Nanobody design against an Oceanospirillaceae HPt domain

The target was an HPt domain-containing protein from Oceanospirillaceae, and the sequence used may be just one domain of it. HPt domains typically relay phosphoryl groups in bacterial signalling.

Target sequence: MIDLDSLNMLKDIMEEEFQPLIELYIRDSDRRFPEMRQALQEGDCESVRMTVHSFKGASSNVCAVELAEQAYSVEKMAIAGDTAHLRGAIDELEQSYLRVRQQLNSLL

Starting nanobody sequence: EVQLVESGGGLVQAGGSLRLSCVASGITSDFDWLAWYRQPPGNERDWVATIGFQFTYYADSVKGRFTVSRDNAKNTLYLQMNSLEPEDTATYYCWDYRNKIWGQGTLVTVSS

Predicted structure:
């Protein structure tokens, strides 16, 4: 899920800033999934869209390109108002995120 | 496939300025990490600056003098180089972290 070659090159450039960046990404991302689920339960597809858009950008910053592409697919569902498929898509996205989260923690 | 083409290099007096461009062709993303590297004559490539979606990083030797930026509408990465020193003489390359590709390079010569 993570482009490790790119992330390791960025780690070398960032030096001591790498760990806080990763910790911020994880903290923010852990919060975003409950937020998306609550927004969906309330029928608020725009809040789902905004939250997953932010998650997409943050995932790209940590070189999780496939995760960001999956987040884009969820963003498109939210734009279309496809509530029938959004719950499952958010669940699958979180499963992918948790694998990325584990991999990122191993680098700290 | 993405291809990168640098331009804007040339001969400049110490203290002068140049702006380098790197135009990307092919499929790109606003979120891609891009970088400038340089290779002084007879030496290894050295990292200069890196830009992501919201972040920029610089080598200590260029901080305060060089600015990296991007124009996503033109698929173009820029390096504004001010207060140039003879030690900045090098071939400058752009790098795309995701696609693992280099441009061909553009030569910057800074004379005393």
């Amino acid at each position: 899920m993570i482009d490790l070659d790119s992330l390791n090159m960025l780690k070398d450039i960032m030096e001591e800033e790498f760990q806080p960046l990763i910790e911020l990404y994880i903290r923010d991302s852990d919060r975003r999934f409950p937020e998306m689920r609550q927004a969906l339960q309330e029928g608020d597809c725009e809040s789902v869209r905004m939250t997953v858009h932010s998650f997409k950008g943050a995932s790209s910053n940590v070189c999780a390109v496939e995760l960001a592409e999956q987040a884009y697919s969820v963003e498109k569902m939210a734009i279309a108002g496809d509530t029938a498929h959004l719950r499952g898509a958010i669940d699958e996205l979180e499963q992918s995120y948790l694998r990325v989260r584990q991999q990122l923690n191993s680098l700290l | 496939e993405v291809q990168l083409v640098e331009s804007g290099g040339g001969l400049v007096q110490a203290g002068g300025s140049l702006r380098l461009s790197c135009v990307a062709s092919g499929i790109t993303s606003d979120f891609d990490w891009l970088a400038w590297y340089r290779q002084p004559p007879g030496n290894e490539r050295d990292w200069v600056a890196t830009i992501g979606f919201q972040f920029t990083y610089y080598a200590d030797s260029v901080k305060g003098r060089f600015t990296v930026s991007r124009d996503n509408a033109k698929n173009t990465l820029y390096l504004q180089m001010n207060s140039l020193e003879p030690e900045d003489t090098a071939t400058y390359y752009c790098w795309d972290y995701r696609n693992k590709i280099w441009g061909q390079g553009t030569l910057v010569t800074v004379s005393s």

The site was mostly helical, taking in target residues between Asp3 and Leu21 and between His53 and Glu69. Numbering runs sequentially along each chain and follows no antibody scheme. Every structure and outcome here was predicted, and none was measured. Each trial was compared with the parent sequence, meaning the best design up to that point. Substitutions always refer to the nanobody.

Trial 1 combined Tyr57Phe in CDR2 with Tyr97Phe and Arg98Asn in CDR3. On the target, Tyr57 had rested against Ile13 and Met14, Tyr97 against Ser6, Met9 and Leu10, and Arg98 against Val65, with a salt bridge to Glu69. The variant scored level with the parent sequence and was not kept. Both phenylalanines preserved the ring contacts, and Phe57 also reached target Glu17, while Asn98 lost the salt bridge and only grazed Val65. The hydroxyls seemed dispensable, although gains and losses may have cancelled.

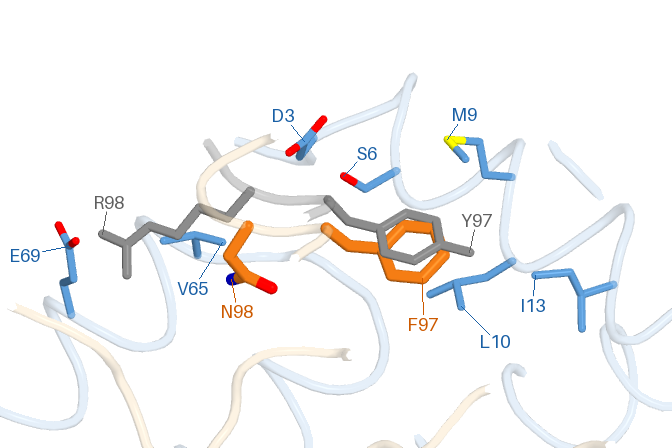
Tyr97Phe and Arg98Asn near target Ser6, Met9, Leu10, Val65 and Glu69, with old side chains gray, new ones orange and target residues blue. In every panel, a dashed line is a polar contact in that particular model; the discussion ignores those that don't recur across predictions.

Trial 2 paired Phe31Val in CDR1 with Phe53Tyr in CDR2. Phe31 had lain across target Lys56, Gly57 and Ser60, and Phe53 had just brushed Asn61. Together the substitutions were predicted to be harmless, but no improvement, so the parent sequence stayed. The variant could not be placed reliably on the target, leaving their separate effects unknown.

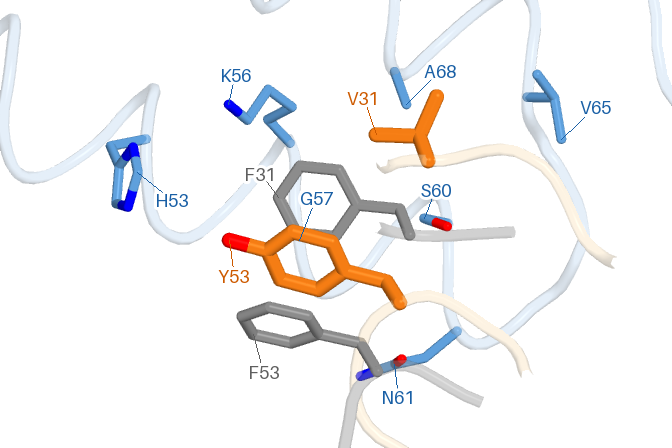
Phe31Val and Phe53Tyr near target Lys56, Gly57, Ser60 and Asn61.

In trial 3, Tyr57Val replaced the ring that covered target Ile13 and Met14. Computed binding went down. No dependable model of the complex emerged, but valine was plausibly too short to cover these hydrophobic side chains as tyrosine or phenylalanine could.

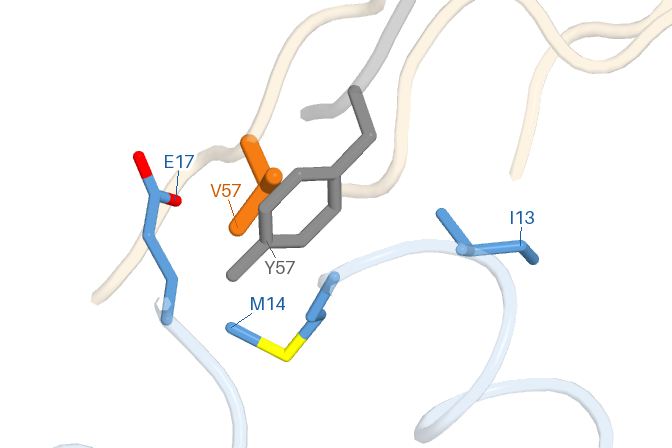
Tyr57Val beside target Ile13, Met14 and Glu17.

Trial 4 made Phe31Leu alone, at the contact with target Lys56, Gly57 and Ser60. This variant was predicted to bind more weakly, and its placement was uncertain. Leucine may have given up the ring's flat packing surface while offering nothing to the polar groups nearby.

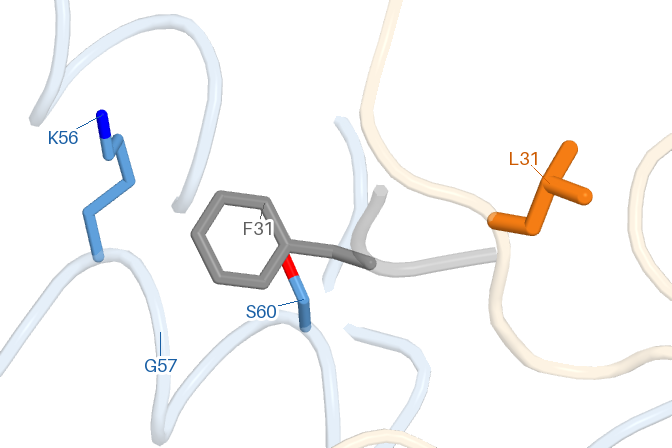
Phe31Leu, laid onto the earlier design's pose, with target Lys56, Gly57 and Ser60.

Phe53Val and Tyr97Trp came together in trial 5. Phe53 had made marginal contact with target Asn61, whereas Tyr97 had packed against Ser6, Met9 and Leu10 and hydrogen-bonded to Ser6 through its backbone. The pair scored below the parent sequence. With no trustworthy pose, neither crowding by the larger tryptophan nor loss of the ring at 53 could be singled out.

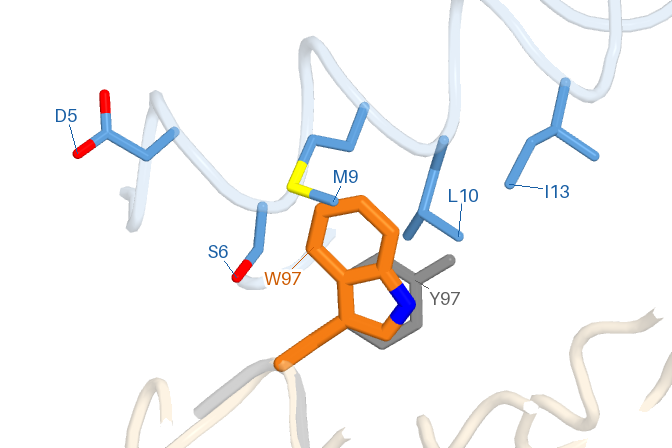
Tyr97Trp, laid onto the earlier design's pose, with target Ser6, Met9, Leu10 and Ile13.

Trial 6 brought together Phe53Tyr, at the fringe of target Asn61, and Tyr57Phe, over Ile13 and Met14. The combination was predicted to strengthen binding and became the parent sequence. Tyr53 lightly touched target His53 as well as Asn61, and Phe57 kept the tyrosine's partners. Moving a hydroxyl from a hydrophobic patch to a more polar one made chemical sense, but the contacts changed too little to explain the gain, and neither substitution was tested alone.

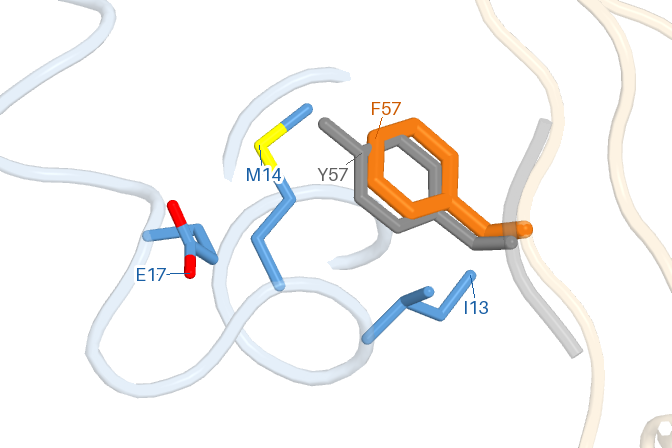
Tyr57Phe beside target Ile13, Met14 and Glu17.

Trial 7 introduced Phe55Leu in CDR2, where the ring had contacted target Leu21 and Asn61. Computed binding hardly moved, and the substitution was not adopted. Leu55 kept only Asn61, and the nanobody shifted. Its Ser29 gained a hydrogen bond to target Glu69, and its Phe31 left Gly57 and reached Val65 and Ala68. Nanobody Trp33 lost target Leu10, and Phe57 lost Met14. These changes apparently balanced out.

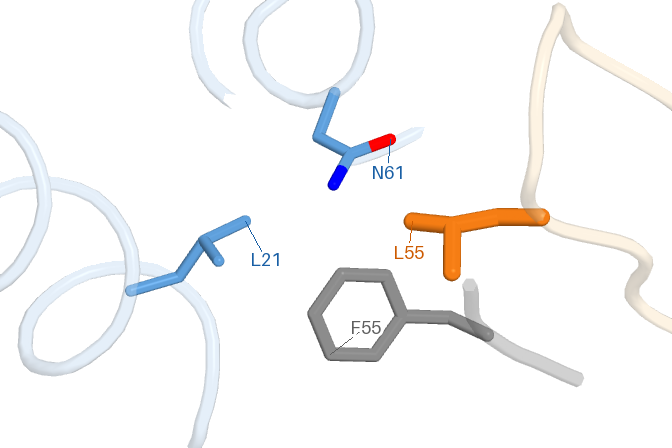
Phe55Leu beside target Leu21 and Asn61.

Tyr97Val, in trial 8, removed the ring lying against target Ser6, Met9 and Leu10. It was predicted to be harmful. The complex was not modelled with confidence, though a small branched side chain would probably leave much of that helix surface uncovered.

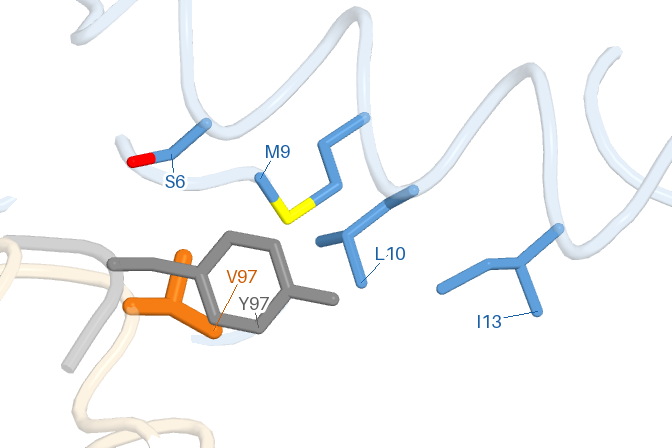
Tyr97Val beside target Ser6, Met9, Leu10 and Ile13.

Trial 9 joined Trp33Lys in CDR1 to Lys100Thr in CDR3. Trp33 had spanned target Leu10, Met14 and Asn61, while Lys100 had formed a salt bridge with Asp3 and a hydrogen bond with Ser6. Computed binding fell sharply, and no reliable pose was found. Putting a charge against hydrophobic residues and removing an ion pair could each have been costly.

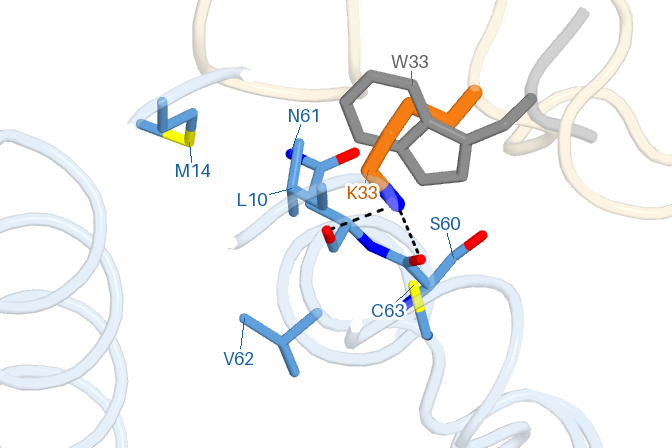
Trp33Lys near target Leu10, Met14 and Asn61.

Trial 10 tried Trp33Tyr with Gln54Leu in CDR2. Trp33 had packed against target Leu10, Met14 and Asn61, and Gln54 had hydrogen-bonded to Asn61. The variant scored far below the parent sequence and had no convincing placement. Tyrosine offers less surface than tryptophan, and leucine's side chain cannot hydrogen-bond, so either might have been responsible.

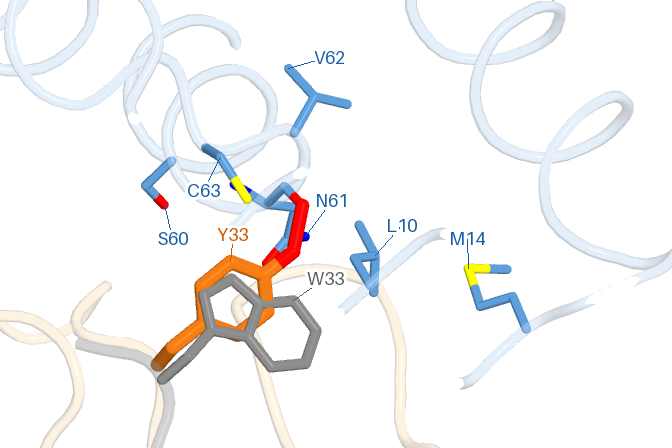
Trp33Tyr near target Leu10, Met14 and Asn61.

In trial 11, Gln54Arg alone altered the residue hydrogen-bonded to target Asn61. The nanobody was predicted to bind much more weakly. Its pose was uncertain, but a long, charged side chain may have fitted poorly where the neutral amide had sat.

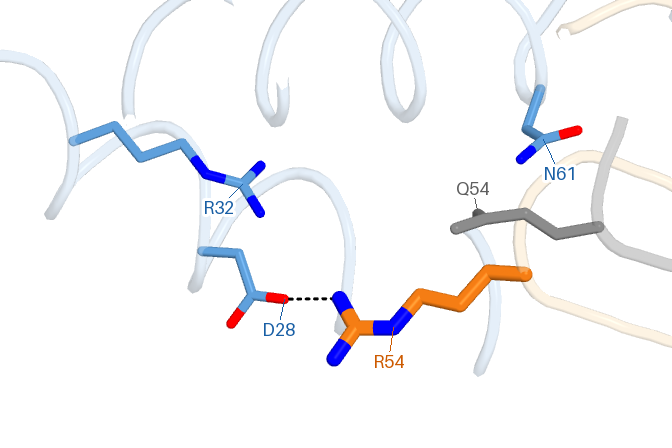
Gln54Arg with target Asp28, Arg32 and Asn61.

Trial 12 made Phe31Asp, replacing the ring on target Lys56, Gly57 and Ser60. Computed binding went up by a large margin, and this became the parent sequence. Asp31 formed a salt bridge with Lys56 while still packing against Gly57 and Ser60. Elsewhere, nanobody Arg98 regained the salt bridge to target Glu69 seen in the starting design. Aspartate probably succeeded by complementing the lysine's charge, which phenylalanine, valine and leucine could not do.

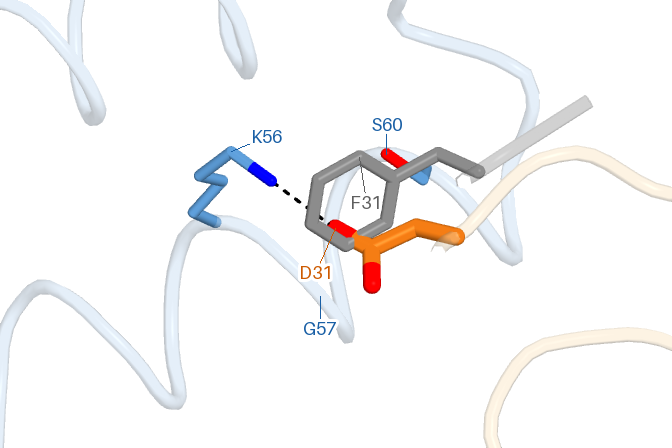
Phe31Asp beside target Lys56, Gly57 and Ser60.

Trial 13 combined Thr50Trp and Tyr53Phe in CDR2. Thr50 had only skimmed target Leu10 and Ile13. Tyr53 by then lay against Gly57 and Asn61, with a backbone hydrogen bond to the latter. The pair was predicted to be very harmful. Trp50 packed against target Ile13, and Phe53 against Ser54 and Gly57, keeping the backbone bond. Nanobody Asp31 gained hydrogen bonds to target Ser60 and Asn61, and Trp33 reached Leu21. However, Tyr97 lost its bond to target Ser6, and Arg98 lost both Val65 and Glu69. The bulky tryptophan may have levered CDR3 away, though its effect was not isolated.

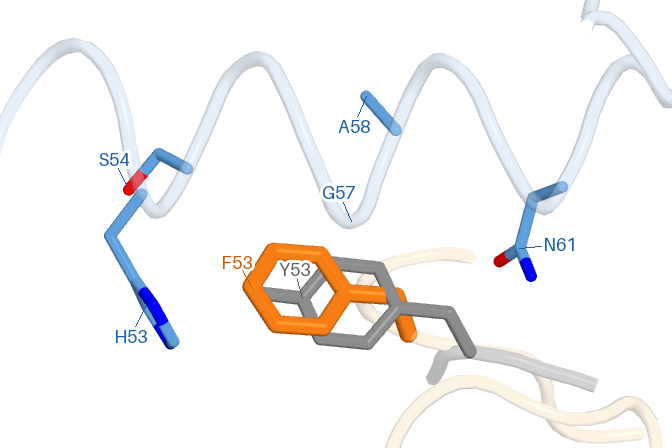
Tyr53Phe near target Ser54, Gly57 and Asn61.

Asp31Ser, in trial 14, changed the residue that paired with target Lys56 and packed against Gly57 and Ser60. It was predicted to weaken binding greatly. Ser31 had no salt bridge and scarcely reached Gly57 and Ser60. Being small and polar was evidently not enough, which pointed to the negative charge.

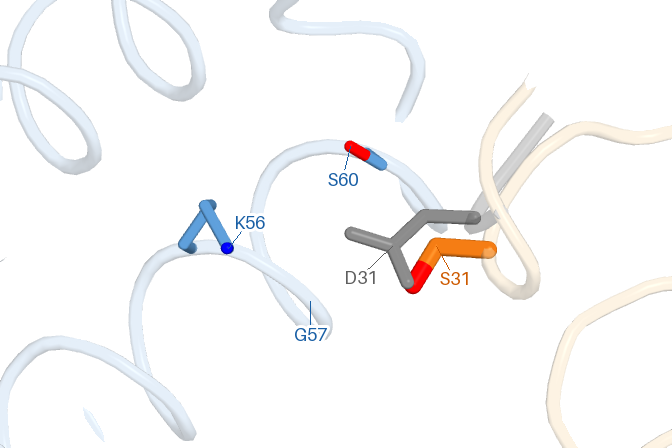
Asp31Ser beside target Lys56, Gly57 and Ser60.

Trial 15 made Ser29Asp in CDR1, Phe55Leu and Tyr97Phe. On the target, Ser29 had grazed Lys56, Phe55 had contacted Leu21 and Asn61, and Tyr97 had covered Ser6, Met9 and Leu10. The variant scored above the parent sequence and replaced it, carrying all three substitutions forward. Asp29 joined Asp31 in pairing with Lys56. Leu55 touched its neighbours only lightly, Phe97 kept the tyrosine's contacts, and nanobody Phe57 reached target Glu17. The added salt bridge was the likeliest contributor, since the other substitutions had appeared in neutral trials, but it was not tested separately.

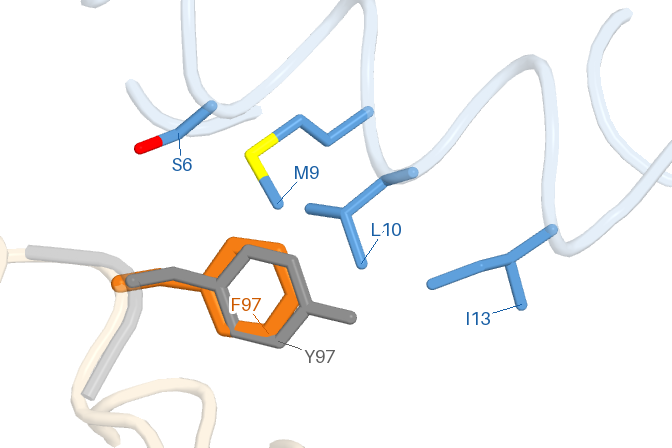
Tyr97Phe beside target Ser6, Met9, Leu10 and Ile13.

Trial 16 combined Asp29Ser, Asp31Phe and Arg98Asn. Both aspartates had paired with target Lys56, and Arg98 had bridged to Glu69 while resting on Val65. Computed binding dropped steeply. Ser29 made no lasting contact and Asn98 just brushed Val65, although Phe31 packed against target His53, Lys56, Gly57 and Ser60. Broader packing apparently could not replace the salt bridges. Given the neutral result with Arg98Asn in trial 1, the aspartates were probably the greater loss.

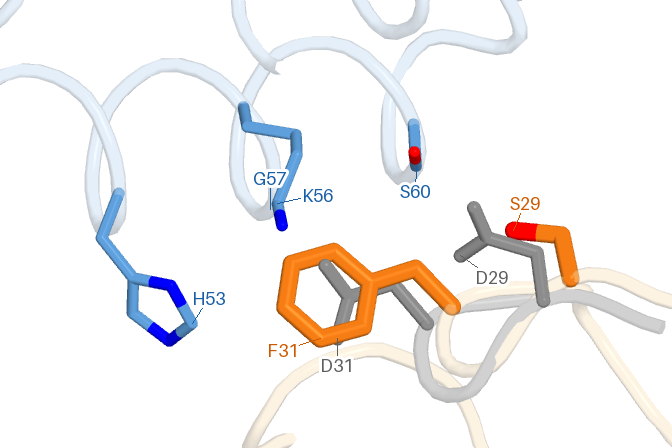
Asp31Phe and Asp29Ser near target His53, Lys56, Gly57 and Ser60.

Trp33Thr and Phe97Asp made up trial 17. Trp33 had covered target Leu10, Met14 and Asn61 and hydrogen-bonded to the Asn61 backbone, while Phe97 had lain on Ser6, Met9 and Leu10. The variant was predicted to bind far more weakly and could not be positioned confidently. Removing both rings probably stripped the cover from Leu10 and its neighbours, a hydrophobic surface ill suited to aspartate.

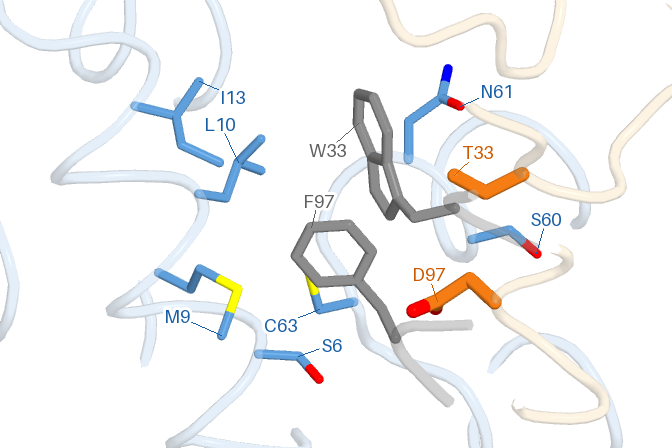
Trp33Thr and Phe97Asp near target Ser6, Met9, Leu10 and Asn61.

Trial 18 tested Asp31Arg, at the residue that paired with target Lys56 and touched Gly57. It scored far below the parent sequence. Arg31 put a positive charge close to Lys56, and nanobody Asp29 lost its own salt bridge to that lysine. Repulsion was the likely cause, consistent with a preference for an acid here.

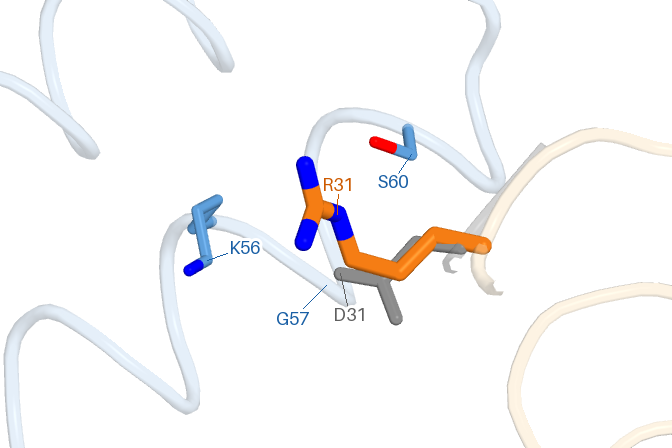
Asp31Arg beside target Lys56, Gly57 and Ser60.

In trial 19, Tyr53Trp enlarged a residue that packed against target Gly57 and bonded to Asn61 through its backbone. Computed binding was essentially unchanged, so tyrosine was retained. Trp53 kept those contacts and also reached target Ser54 and Ala58. There seemed to be room for a larger ring, but no clear benefit from it.

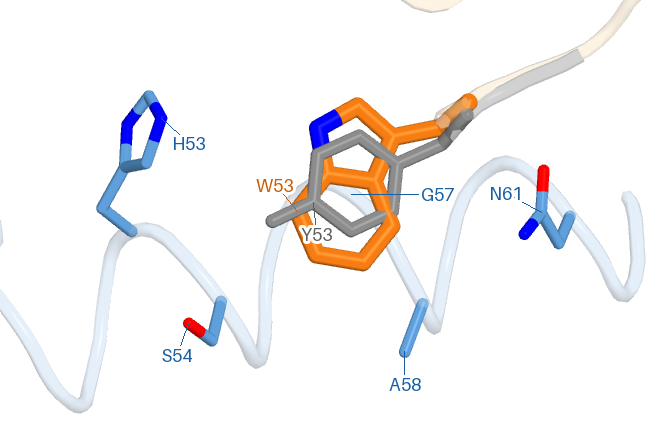
Tyr53Trp near target Ser54, Gly57, Ala58 and Asn61.

The best design overall came from trial 15 and carried Ser29Asp, Phe31Asp, Phe53Tyr, Phe55Leu, Tyr57Phe and Tyr97Phe. It scored far above the starting nanobody, with a confidently modelled interface.

Final nanobody sequence: EVQLVESGGGLVQAGGSLRLSCVASGITDDDDWLAWYRQPPGNERDWVATIGYQLTFYADSVKGRFTVSRDNAKNTLYLQMNSLEPEDTATYYCWDFRNKIWGQGTLVTVSS

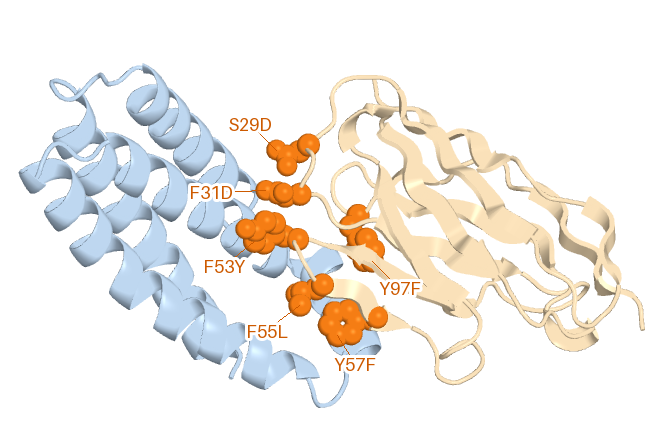
The final complex, with the target pale blue, the nanobody pale orange and side chains that differ from the start as orange spheres.

The predictions favored, most clearly, negative charge facing target Lys56: aspartate at nanobody position 31, probably helped by another at 29. They also favored aromatic cover for the hydrophobic patch formed by target Met9, Leu10, Ile13 and Met14. This came from nanobody Trp33, Trp47 and Trp95, with phenylalanine or tyrosine at 57 and 97. Every variant lacking Trp33 fared much worse, although each had another substitution too. Tyrosine or tryptophan at 53 suited target Gly57, and position 55 accepted leucine or phenylalanine. At the edges, nanobody Arg98 and Lys100 paired with target Glu69 and Asp3, though neither was shown to be essential.

The predictions argued against arginine, serine or leucine at nanobody position 31, valine at 57 or 97, and replacing Gln54 with arginine. With less certainty, they also disfavored a bulky residue at 50.